Student: A glutamine juts from a loop of this target, with a tryptophan and a phenylalanine following it. The protein belongs to the gamma-glutamylcyclotransferase family and comes from Rhizobiaceae, and the binder is a 118-residue nanobody.

The target sequence is: MVEIVHVFAFGTLKKGFVLHQRGLAGAHYCGRAQTRKAYPMVIAGQWFAPMMFDEPGTGSIVSGELYELSGEMLSKLDRLESVGQPGHFRKRIELETASGNLADAFAYFKARRLAVPIYTGYLSTYDDDRFVPTERRS

The starting binder is: EVQLVESGGRLVRTGGSLRLSCAASGSLSNIGSMGWFRQAPGKEREVVALIQFGRNRTWHADFVKGRFTISRDNAKNTVYLQMNSLKPEDTAVYYCAAFEKLGYGNYWGQGTQVTVSS

Modelled complex:
Amino acid sequence: MVEIVHVFAFGTLKKGFVLHQRGLAGAHYCGRAQTRKAYPMVIAGQWFAPMMFDEPGTGSIVSGELYELSGEMLSKLDRLESVGQPGHFRKRIELETASGNLADAFAYFKARRLAVPIYTGYLSTYDDDRFVPTERRS
Amino acid sequence: EVQLVESGGRLVRTGGSLRLSCAASGSLSNIGSMGWFRQAPGKEREVVALIQFGRNRTWHADFVKGRFTISRDNAKNTVYLQMNSLKPEDTAVYYCAAFEKLGYGNYWGQGTQVTVSS
Repeated sequence: MVEIVHVFAFGTLKKGFVLHQRGLAGAHYCGRAQTRKAYPMVIAGQWFAPMMFDEPGTGSIVSGELYELSGEMLSKLDRLESVGQPGHFRKRIELETASGNLADAFAYFKARRLAVPIYTGYLSTYDDDRFVPTERRS
Repeated sequence: EVQLVESGGRLVRTGGSLRLSCAASGSLSNIGSMGWFRQAPGKEREVVALIQFGRNRTWHADFVKGRFTISRDNAKNTVYLQMNSLKPEDTAVYYCAAFEKLGYGNYWGQGTQVTVSS
């Protein structure tokens, strides 16, 4: 039995961004989507990561991409996104697809305390190229 | 287990220069970057500059760009902030910080006071 899940890519996992291939190669692209509620999303931390905080109602409607993937792929993505380490988690959120349909998908959040420093105000779209992937941090 | 000791803060006149030093010691193998932050009275602490260890890549806040330069002496585990063209608005306590590669821990010095007189 194949487990099917959905993931909302708003940051480095988006098509054309540095973690897309590593995280979502083989996943089925389902189109553009945006969050139903506002969320704070910033560029933060020593590696210039896009970070979204689980503080709905603050920030902006965040735009991104919806992907369908297997439970095995989700497990690999969790490792890439450091789920299980302090302050790193995923949570199911409501989205609106480009066609206006409601969708439900996992998004990867960070605790605000990891955002030291914060480089931007609240963003609706991630469009920064400064992120430093793990292999380039040594 | 990481200790950071800042030095070099003092009173200087507008237009003057000053170099801050931060000596790092302890268990540094898991540190990915170091940086300078500042906090003026009644304001939140704000990032001034960062240096990433792997490639010595630097970043400077816009409000200090062209005036301040972060650098690192790899042999001495020391990070510097060269501060030129100082303004009264630069008056603050300057803190050195070090960040673990995965972001779980950060370490702070006790700060060094920089006062820029008009």

How does the binder meet that glutamine?

Tutor: The structures and binding outcomes here are all computed predictions, with nothing measured. Numbering runs sequentially along each chain, without an antibody scheme, which makes that glutamine target Q46. Binder S33 in CDR1, Q52 in CDR2, and F99 and E100 in CDR3 converge on it. The binder's framework meets target V116 and P117, while CDR2 also reaches target F48, Y119 and R136.

Student: Binder S33 hydrogen bonds to target Q46 through both side chain and backbone, and the backbone of binder K101 bonds to target W47. Should S33A with K101L be avoided?

Tutor: No, the pair improves predicted binding, and this variant becomes the parent for further mutations. A33 rests against target Q46 without the hydrogen bonds. L101 keeps its backbone bond and adds packing against target W47, while binder L50 trades target P117 and Y119 for Q46. Leucine plausibly suits an indole ring better than lysine does, though neither mutation is tested alone.

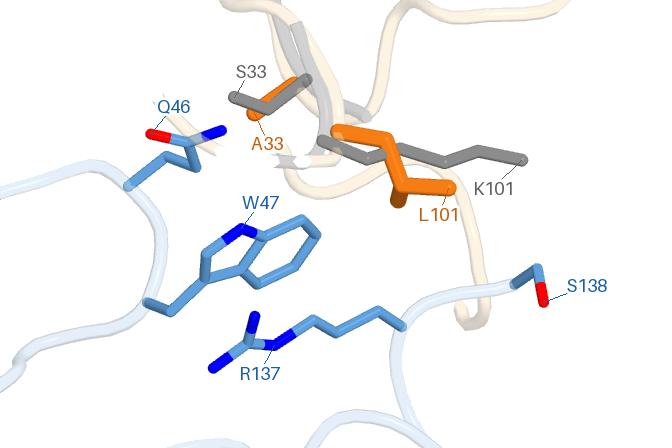
S33A and K101L near target Q46 and W47, with old side chains gray, new ones orange and target residues blue. Throughout, dashed lines are the polar contacts of just the one model drawn; the text counts only contacts that most of the models share.

Student: Binder F99 lies against target Q46, V116 and P117, and binder Y104 against target Q85 and P86. How do you rate F99I with Y104H?

Tutor: Most likely very harmful to binding. No reliable bound arrangement emerges, so there are no new contacts to read. Both side chains shrink, which may leave too little surface to hold CDR3 on the target.

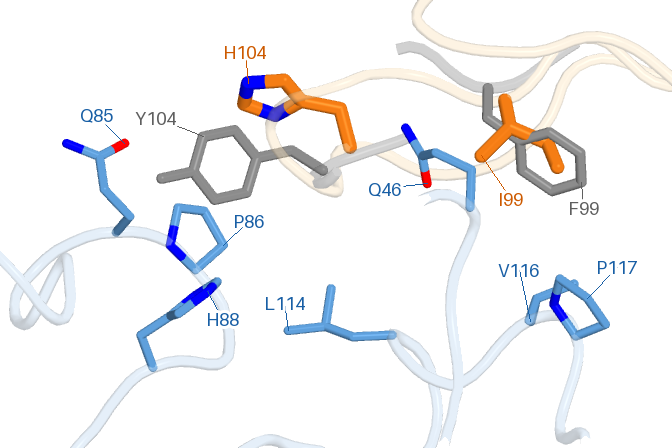
F99I and Y104H laid onto the parent's pose, near target Q46, P86, H88 and V116.

Student: Binder Q52 hydrogen bonds to the backbone of target Q46 and, like binder L101, touches target W47. Does Q52Y with L101S give better affinity than the parent has?

Tutor: No, predicted affinity is far poorer, and the binder's placement becomes uncertain. Tyrosine may be unable to reproduce the amide's hydrogen bond, and serine offers little nonpolar surface to a tryptophan.

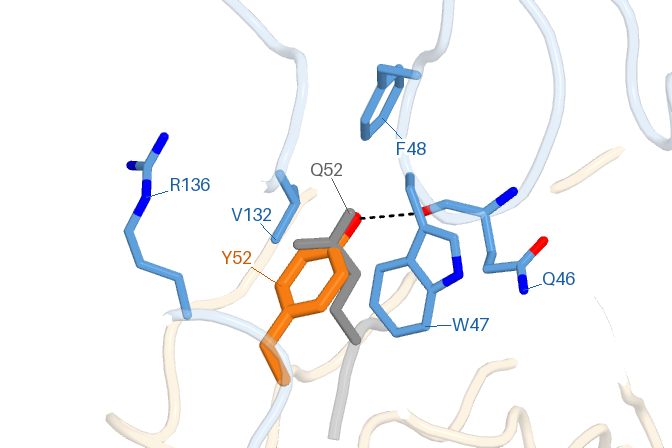
Q52Y beside target Q46, W47 and F48.

Student: Binder G54 grazes target R137 and S138, and binder R55 sits against target R136. What happens to affinity with G54Q and R55I?

Tutor: Predicted affinity rises, and both mutations join the parent. Q54 leans on target R137, while I55 only brushes target V132 and R136. Removing a positive charge from beside an arginine is a likely benefit, although the glutamine's packing may also help.

Elsewhere, binder Q52 moves from target W47 to F48, and binder L101 loses its backbone bond. Binder Y104 leaves target Q85, hydrogen bonds to target H88 and meets target L114.

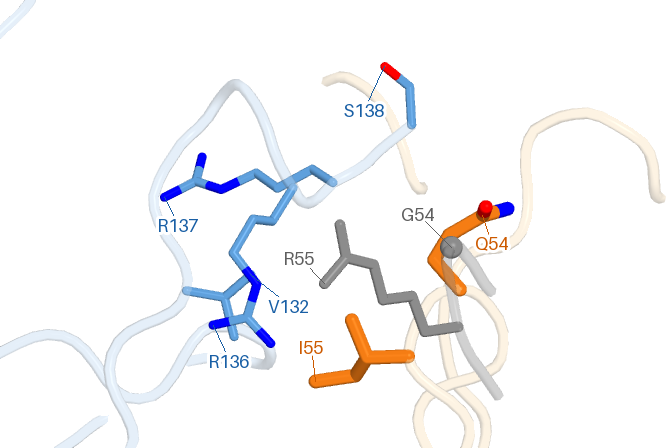
G54Q and R55I beside target V132, R136, R137 and S138.

Student: So binder Y104 now holds target H88 and L114, and binder F99 still spans target Q46, V116 and P117. Which way does F99I with Y104V shift affinity?

Tutor: Steeply downward in the prediction, with no dependable complex. Both replacements are hydrophobic, so greasiness alone seems insufficient. A ring's reach or the tyrosine hydroxyl may be what is missing.

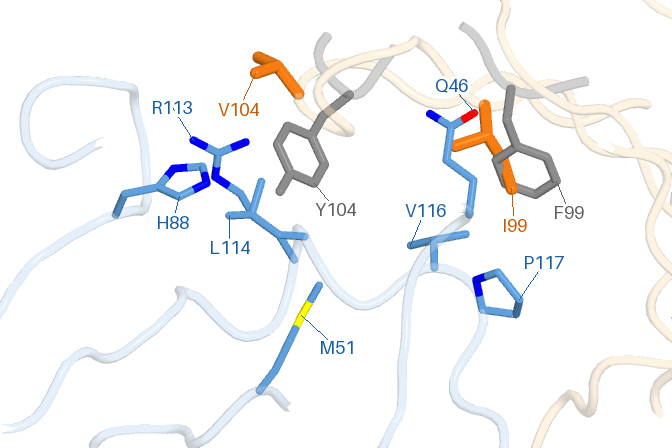
F99I and Y104V among target Q46, H88, L114, V116 and P117.

Student: Binder A33 touches target Q46, and binder G105 has no lasting contact. Should A33S with G105T be avoided?

Tutor: Not necessarily. Predicted binding is about the same, and the parent stays. S33 regains a hydrogen bond to target Q46, T105 finds no stable partner, and binder R57 picks up target F48. The new bond may merely replace one to water. The tie hints that K101L matters more than S33A in the first variant, though G105T clouds the comparison.

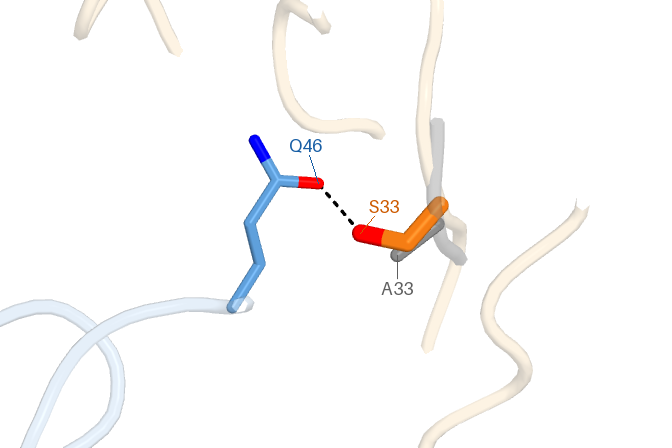
A33S next to target Q46.

Student: Binder G32 skims target Q46, and binder L101 rests on target W47. How do you rate G32S with L101Y?

Tutor: Strongly harmful to predicted binding, leaving no trustworthy pose. Tyrosine may be too bulky at 101, or CDR1 may need glycine's backbone freedom.

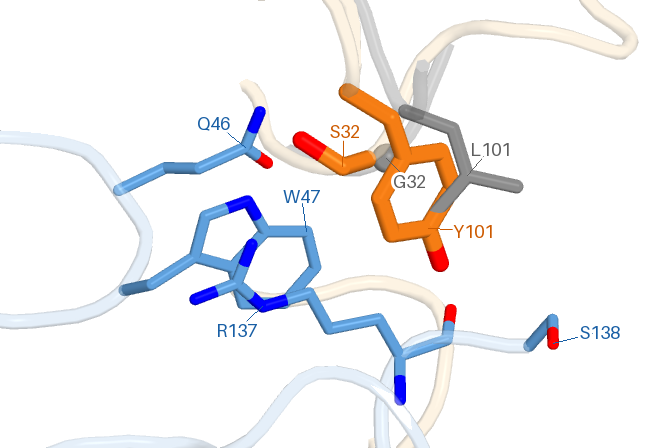
G32S and L101Y laid onto the parent's pose, near target Q46, W47, R137 and S138.

Student: Binder I55 hardly reaches target V132 and R136, whereas binder Y104 engages target H88 and L114. Does I55V with Y104K beat the parent's affinity?

Tutor: No, expected affinity is much poorer, and the binder's position is unresolved. I suspect the lysine more than the modest trim at 55, since it removes a ring and brings positive charge near target K110, but the effects are not separated.

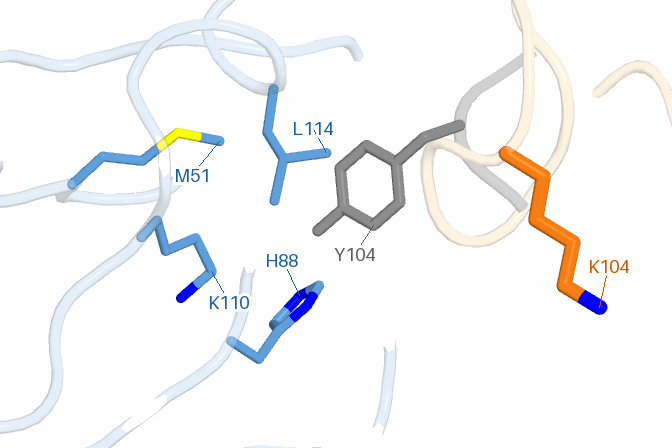
Y104K among target M51, H88, K110 and L114.

Student: Binder W59 covers target F48 and Y119, and binder F99 covers target Q46, V116 and P117. What happens with W59E and F99N?

Tutor: Predicted affinity falls sharply, and no convincing interface forms. Smaller polar side chains probably cover these largely nonpolar patches poorly, and burying glutamate's charge is costly.

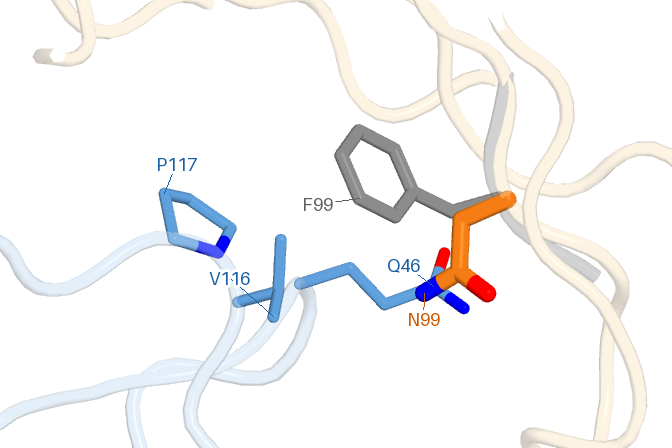
F99N laid onto the parent's pose, by target Q46, V116 and P117.

Student: Binder Q54 contacts target R137, with binder I55 at the fringe of target V132 and R136. In which direction do Q54Y and I55W move affinity?

Tutor: Downward, by a lot in the prediction, and the binder has no clear placement. Aromatic rings can stack on arginines, but adjacent large rings may crowd this turn of CDR2.

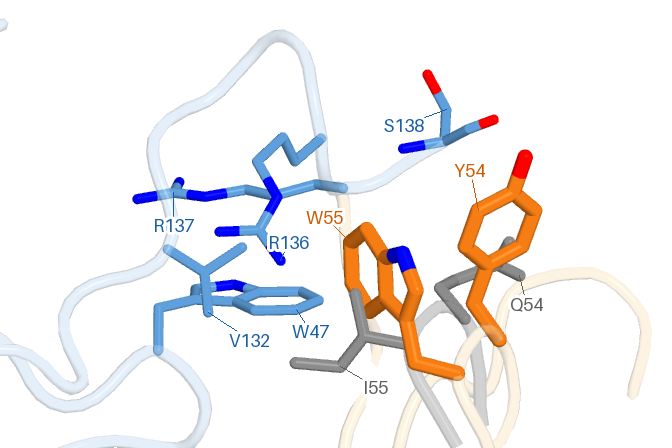
Q54Y and I55W laid onto the parent's pose, near target V132, R136 and R137.

Student: Binder F99 sits on target Q46, V116 and P117, and binder Y104 on target H88 and L114. Should F99K with Y104W be avoided?

Tutor: Yes, modelled binding drops heavily, and the pose is uncertain. Lysine would put charge against valine and proline, while tryptophan may not fit where the tyrosine bonds.

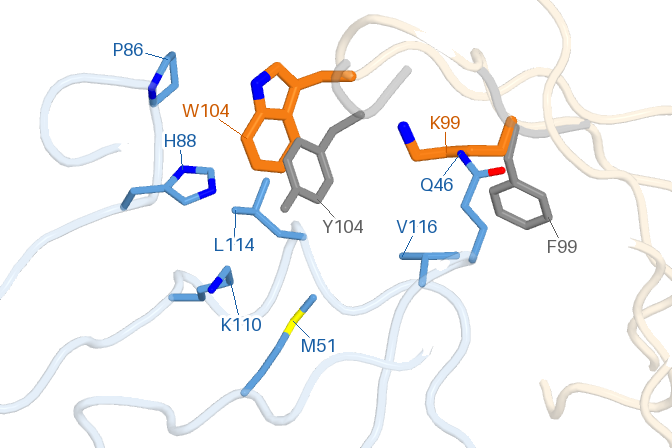
F99K and Y104W laid onto the parent's pose, near target Q46, H88, L114 and V116.

Student: Binder G32 lightly touches target Q46, and binder Q54 still meets target R137. How do you rate G32T with Q54W?

Tutor: Very harmful to predicted binding, with no reliable geometry to inspect. Branched threonine restricts a backbone far more than glycine does, and tryptophan may overfill the space beside target R137. Losing glycine at 32 and placing a ring at 54 each recur from earlier poor variants, so either could be responsible.

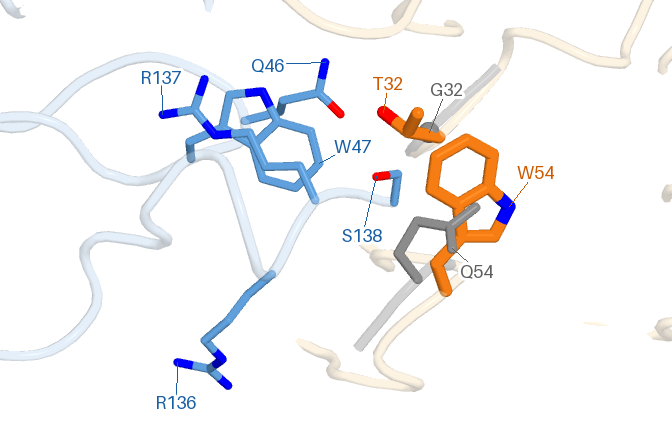
G32T and Q54W laid onto the parent's pose, near target Q46, W47 and R137.

Student: Binder Q52 bonds to the backbone of target Q46 and touches target F48, while binder F99 bridges target Q46, V116 and P117. Does Q52F with F99M give better affinity?

Tutor: No, computed affinity is far poorer, without a credible pose. Phenylalanine's side chain cannot make that hydrogen bond, and flexible methionine may be a weak substitute for a flat ring.

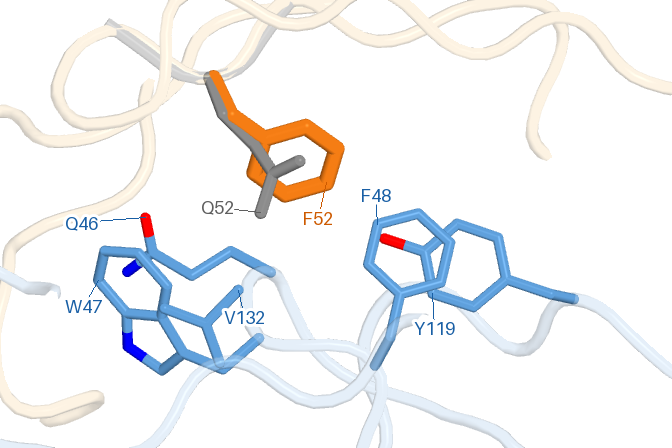
Q52F laid onto the parent's pose, near target Q46, W47 and F48.

Student: With binder F99 on that same patch and binder L101 on target W47, what happens with F99Y and L101Y?

Tutor: Predicted affinity falls a long way. Y99 keeps target Q46 and bonds to the backbone of target V116, but gives up packing on V116 and P117. Y101 leaves target W47 for R137 and S138, with a backbone bond to R137. Binder Q54 gains a bond to target S138, and binder Y104 loses its bond to target H88. The added hydrogen bonds apparently do not repay what is lost.

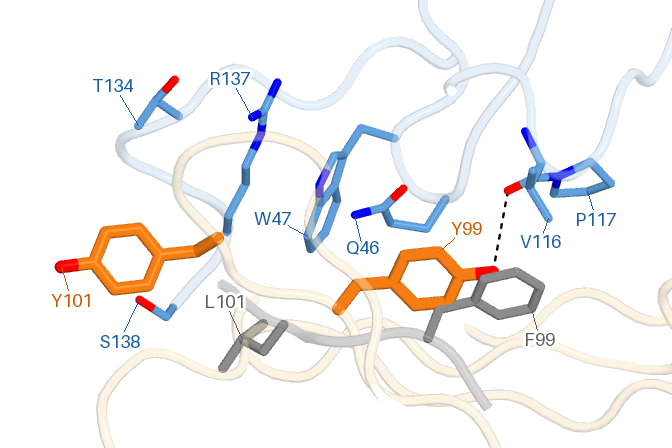
F99Y and L101Y among target Q46, W47, V116, R137 and S138.

Student: Binder Q54 lies against target R137, and binder N106 just reaches target V116. Which way does Q54S with N106T shift affinity?

Tutor: Upward, by a large predicted margin, and this variant becomes the parent. S54 hydrogen bonds to the backbone of target R136 and R137 and nestles against R137 and S138. Binder I55 now packs against target R136, and binder A33 gains a backbone bond to target Q46. T106 still only grazes target V116. The short serine plausibly lets CDR2 settle closer, although a contribution from T106 cannot be excluded.

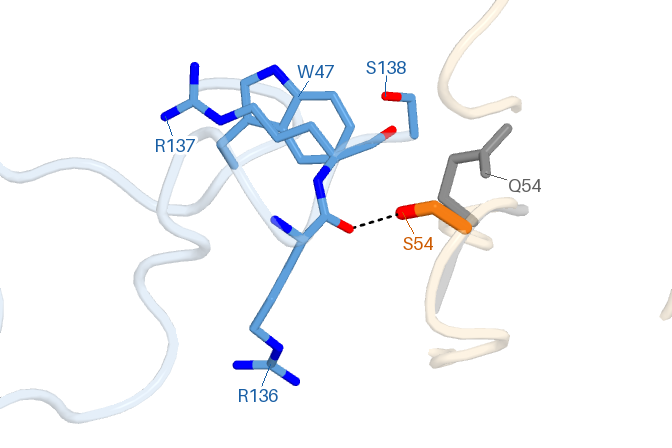
Q54S beside target R136, R137 and S138.

Student: In this parent, binder R57 touches target R130 and bonds to its backbone, and binder L101 meets target W47, R137 and S138. Should R57K with L101F be avoided?

Tutor: Yes, predicted binding drops greatly. K57 has no lasting contact, perhaps because lysine lacks arginine's reach and broad bonding group. F101 keeps leucine's partners, yet binder A33 loses its bond to target Q46, and binder L50 and Q52 come off target F48. The lost anchor or the larger ring could be loosening the interface.

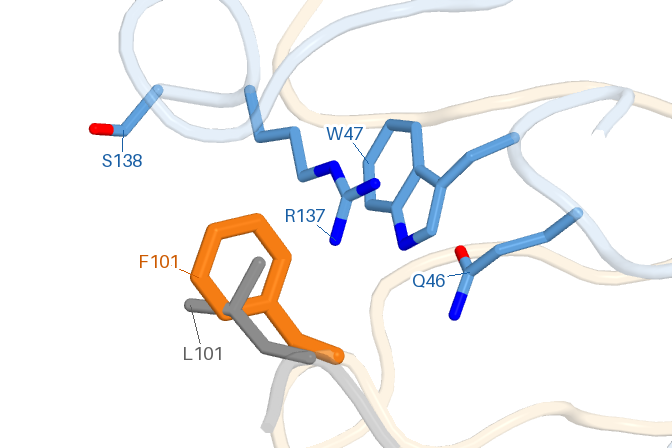
L101F among target Q46, W47, R137 and S138.

Student: Binder A33 fits against target Q46 with a backbone bond, and binder I55 against target R136. How do you rate A33L with I55R?

Tutor: Most likely very harmful to binding. The predicted pose shifts: L33 touches target Q46 without the bond, and R55 only skims target S138. Binder Q52 loses its hold on target Q46 and F48, binder V47 slides from target P117 to Y119, and binder R57 reaches target W47 and R136. Crowding at 33 and renewed charge repulsion at 55 are both plausible causes.

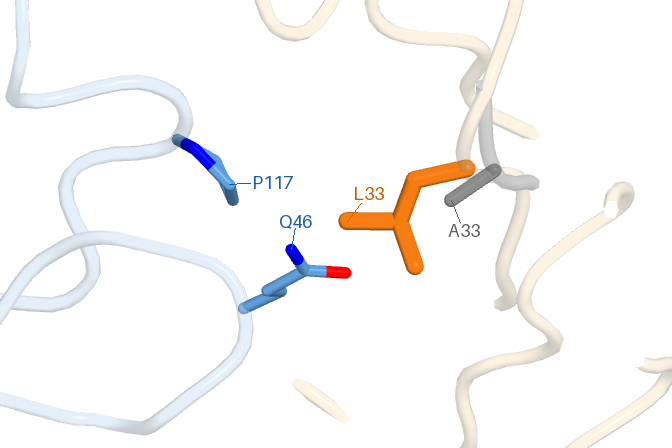
A33L near target Q46 and P117, with the parent laid onto the new pose.

Student: Which design ranks best overall?

Tutor: The one carrying S33A, G54S, R55I, K101L and N106T. Its predicted binding is far better than the start's, and its interface is confidently modelled.

Its sequence is: EVQLVESGGRLVRTGGSLRLSCAASGSLSNIGAMGWFRQAPGKEREVVALIQFSINRTWHADFVKGRFTISRDNAKNTVYLQMNSLKPEDTAVYYCAAFELLGYGTYWGQGTQVTVSS

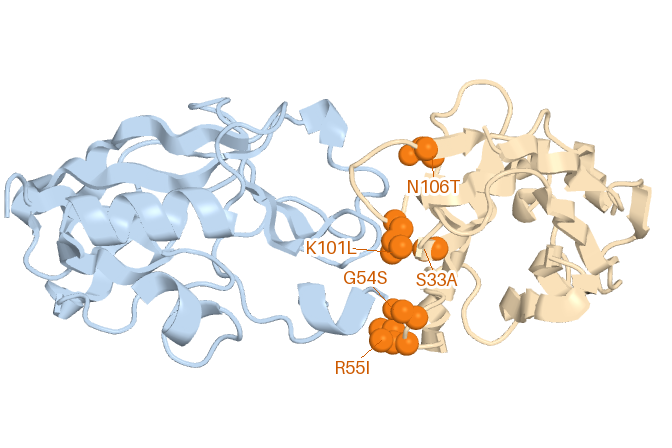
The whole final complex, with the target pale blue, the binder pale orange and side chains that differ from the start as orange spheres.

Student: What does this target want from a binder?

Tutor: The predictions favor enclosing target Q46 with a small binder residue at 33, glutamine at 52, phenylalanine at 99 and the backbone of E100. Around it they favor fitted nonpolar cover: binder L101 on target W47, binder L50 and W59 on target F48, and binder F37, V47 and F99 on target P117. Binder Y104 supplies a ring and a hydrogen bond at target H88.

Along the target's arginine-rich end, they favor bonds to its backbone from binder S54 and R57, with an uncharged side chain such as isoleucine at 55.

They disfavor variants with rings at binder 52, 54 or 101, positive charge at 55, bulk at 33, or replacements of G32, F99 or Y104. Because the mutations come in pairs, each warning is firmer for the combination than for either position alone.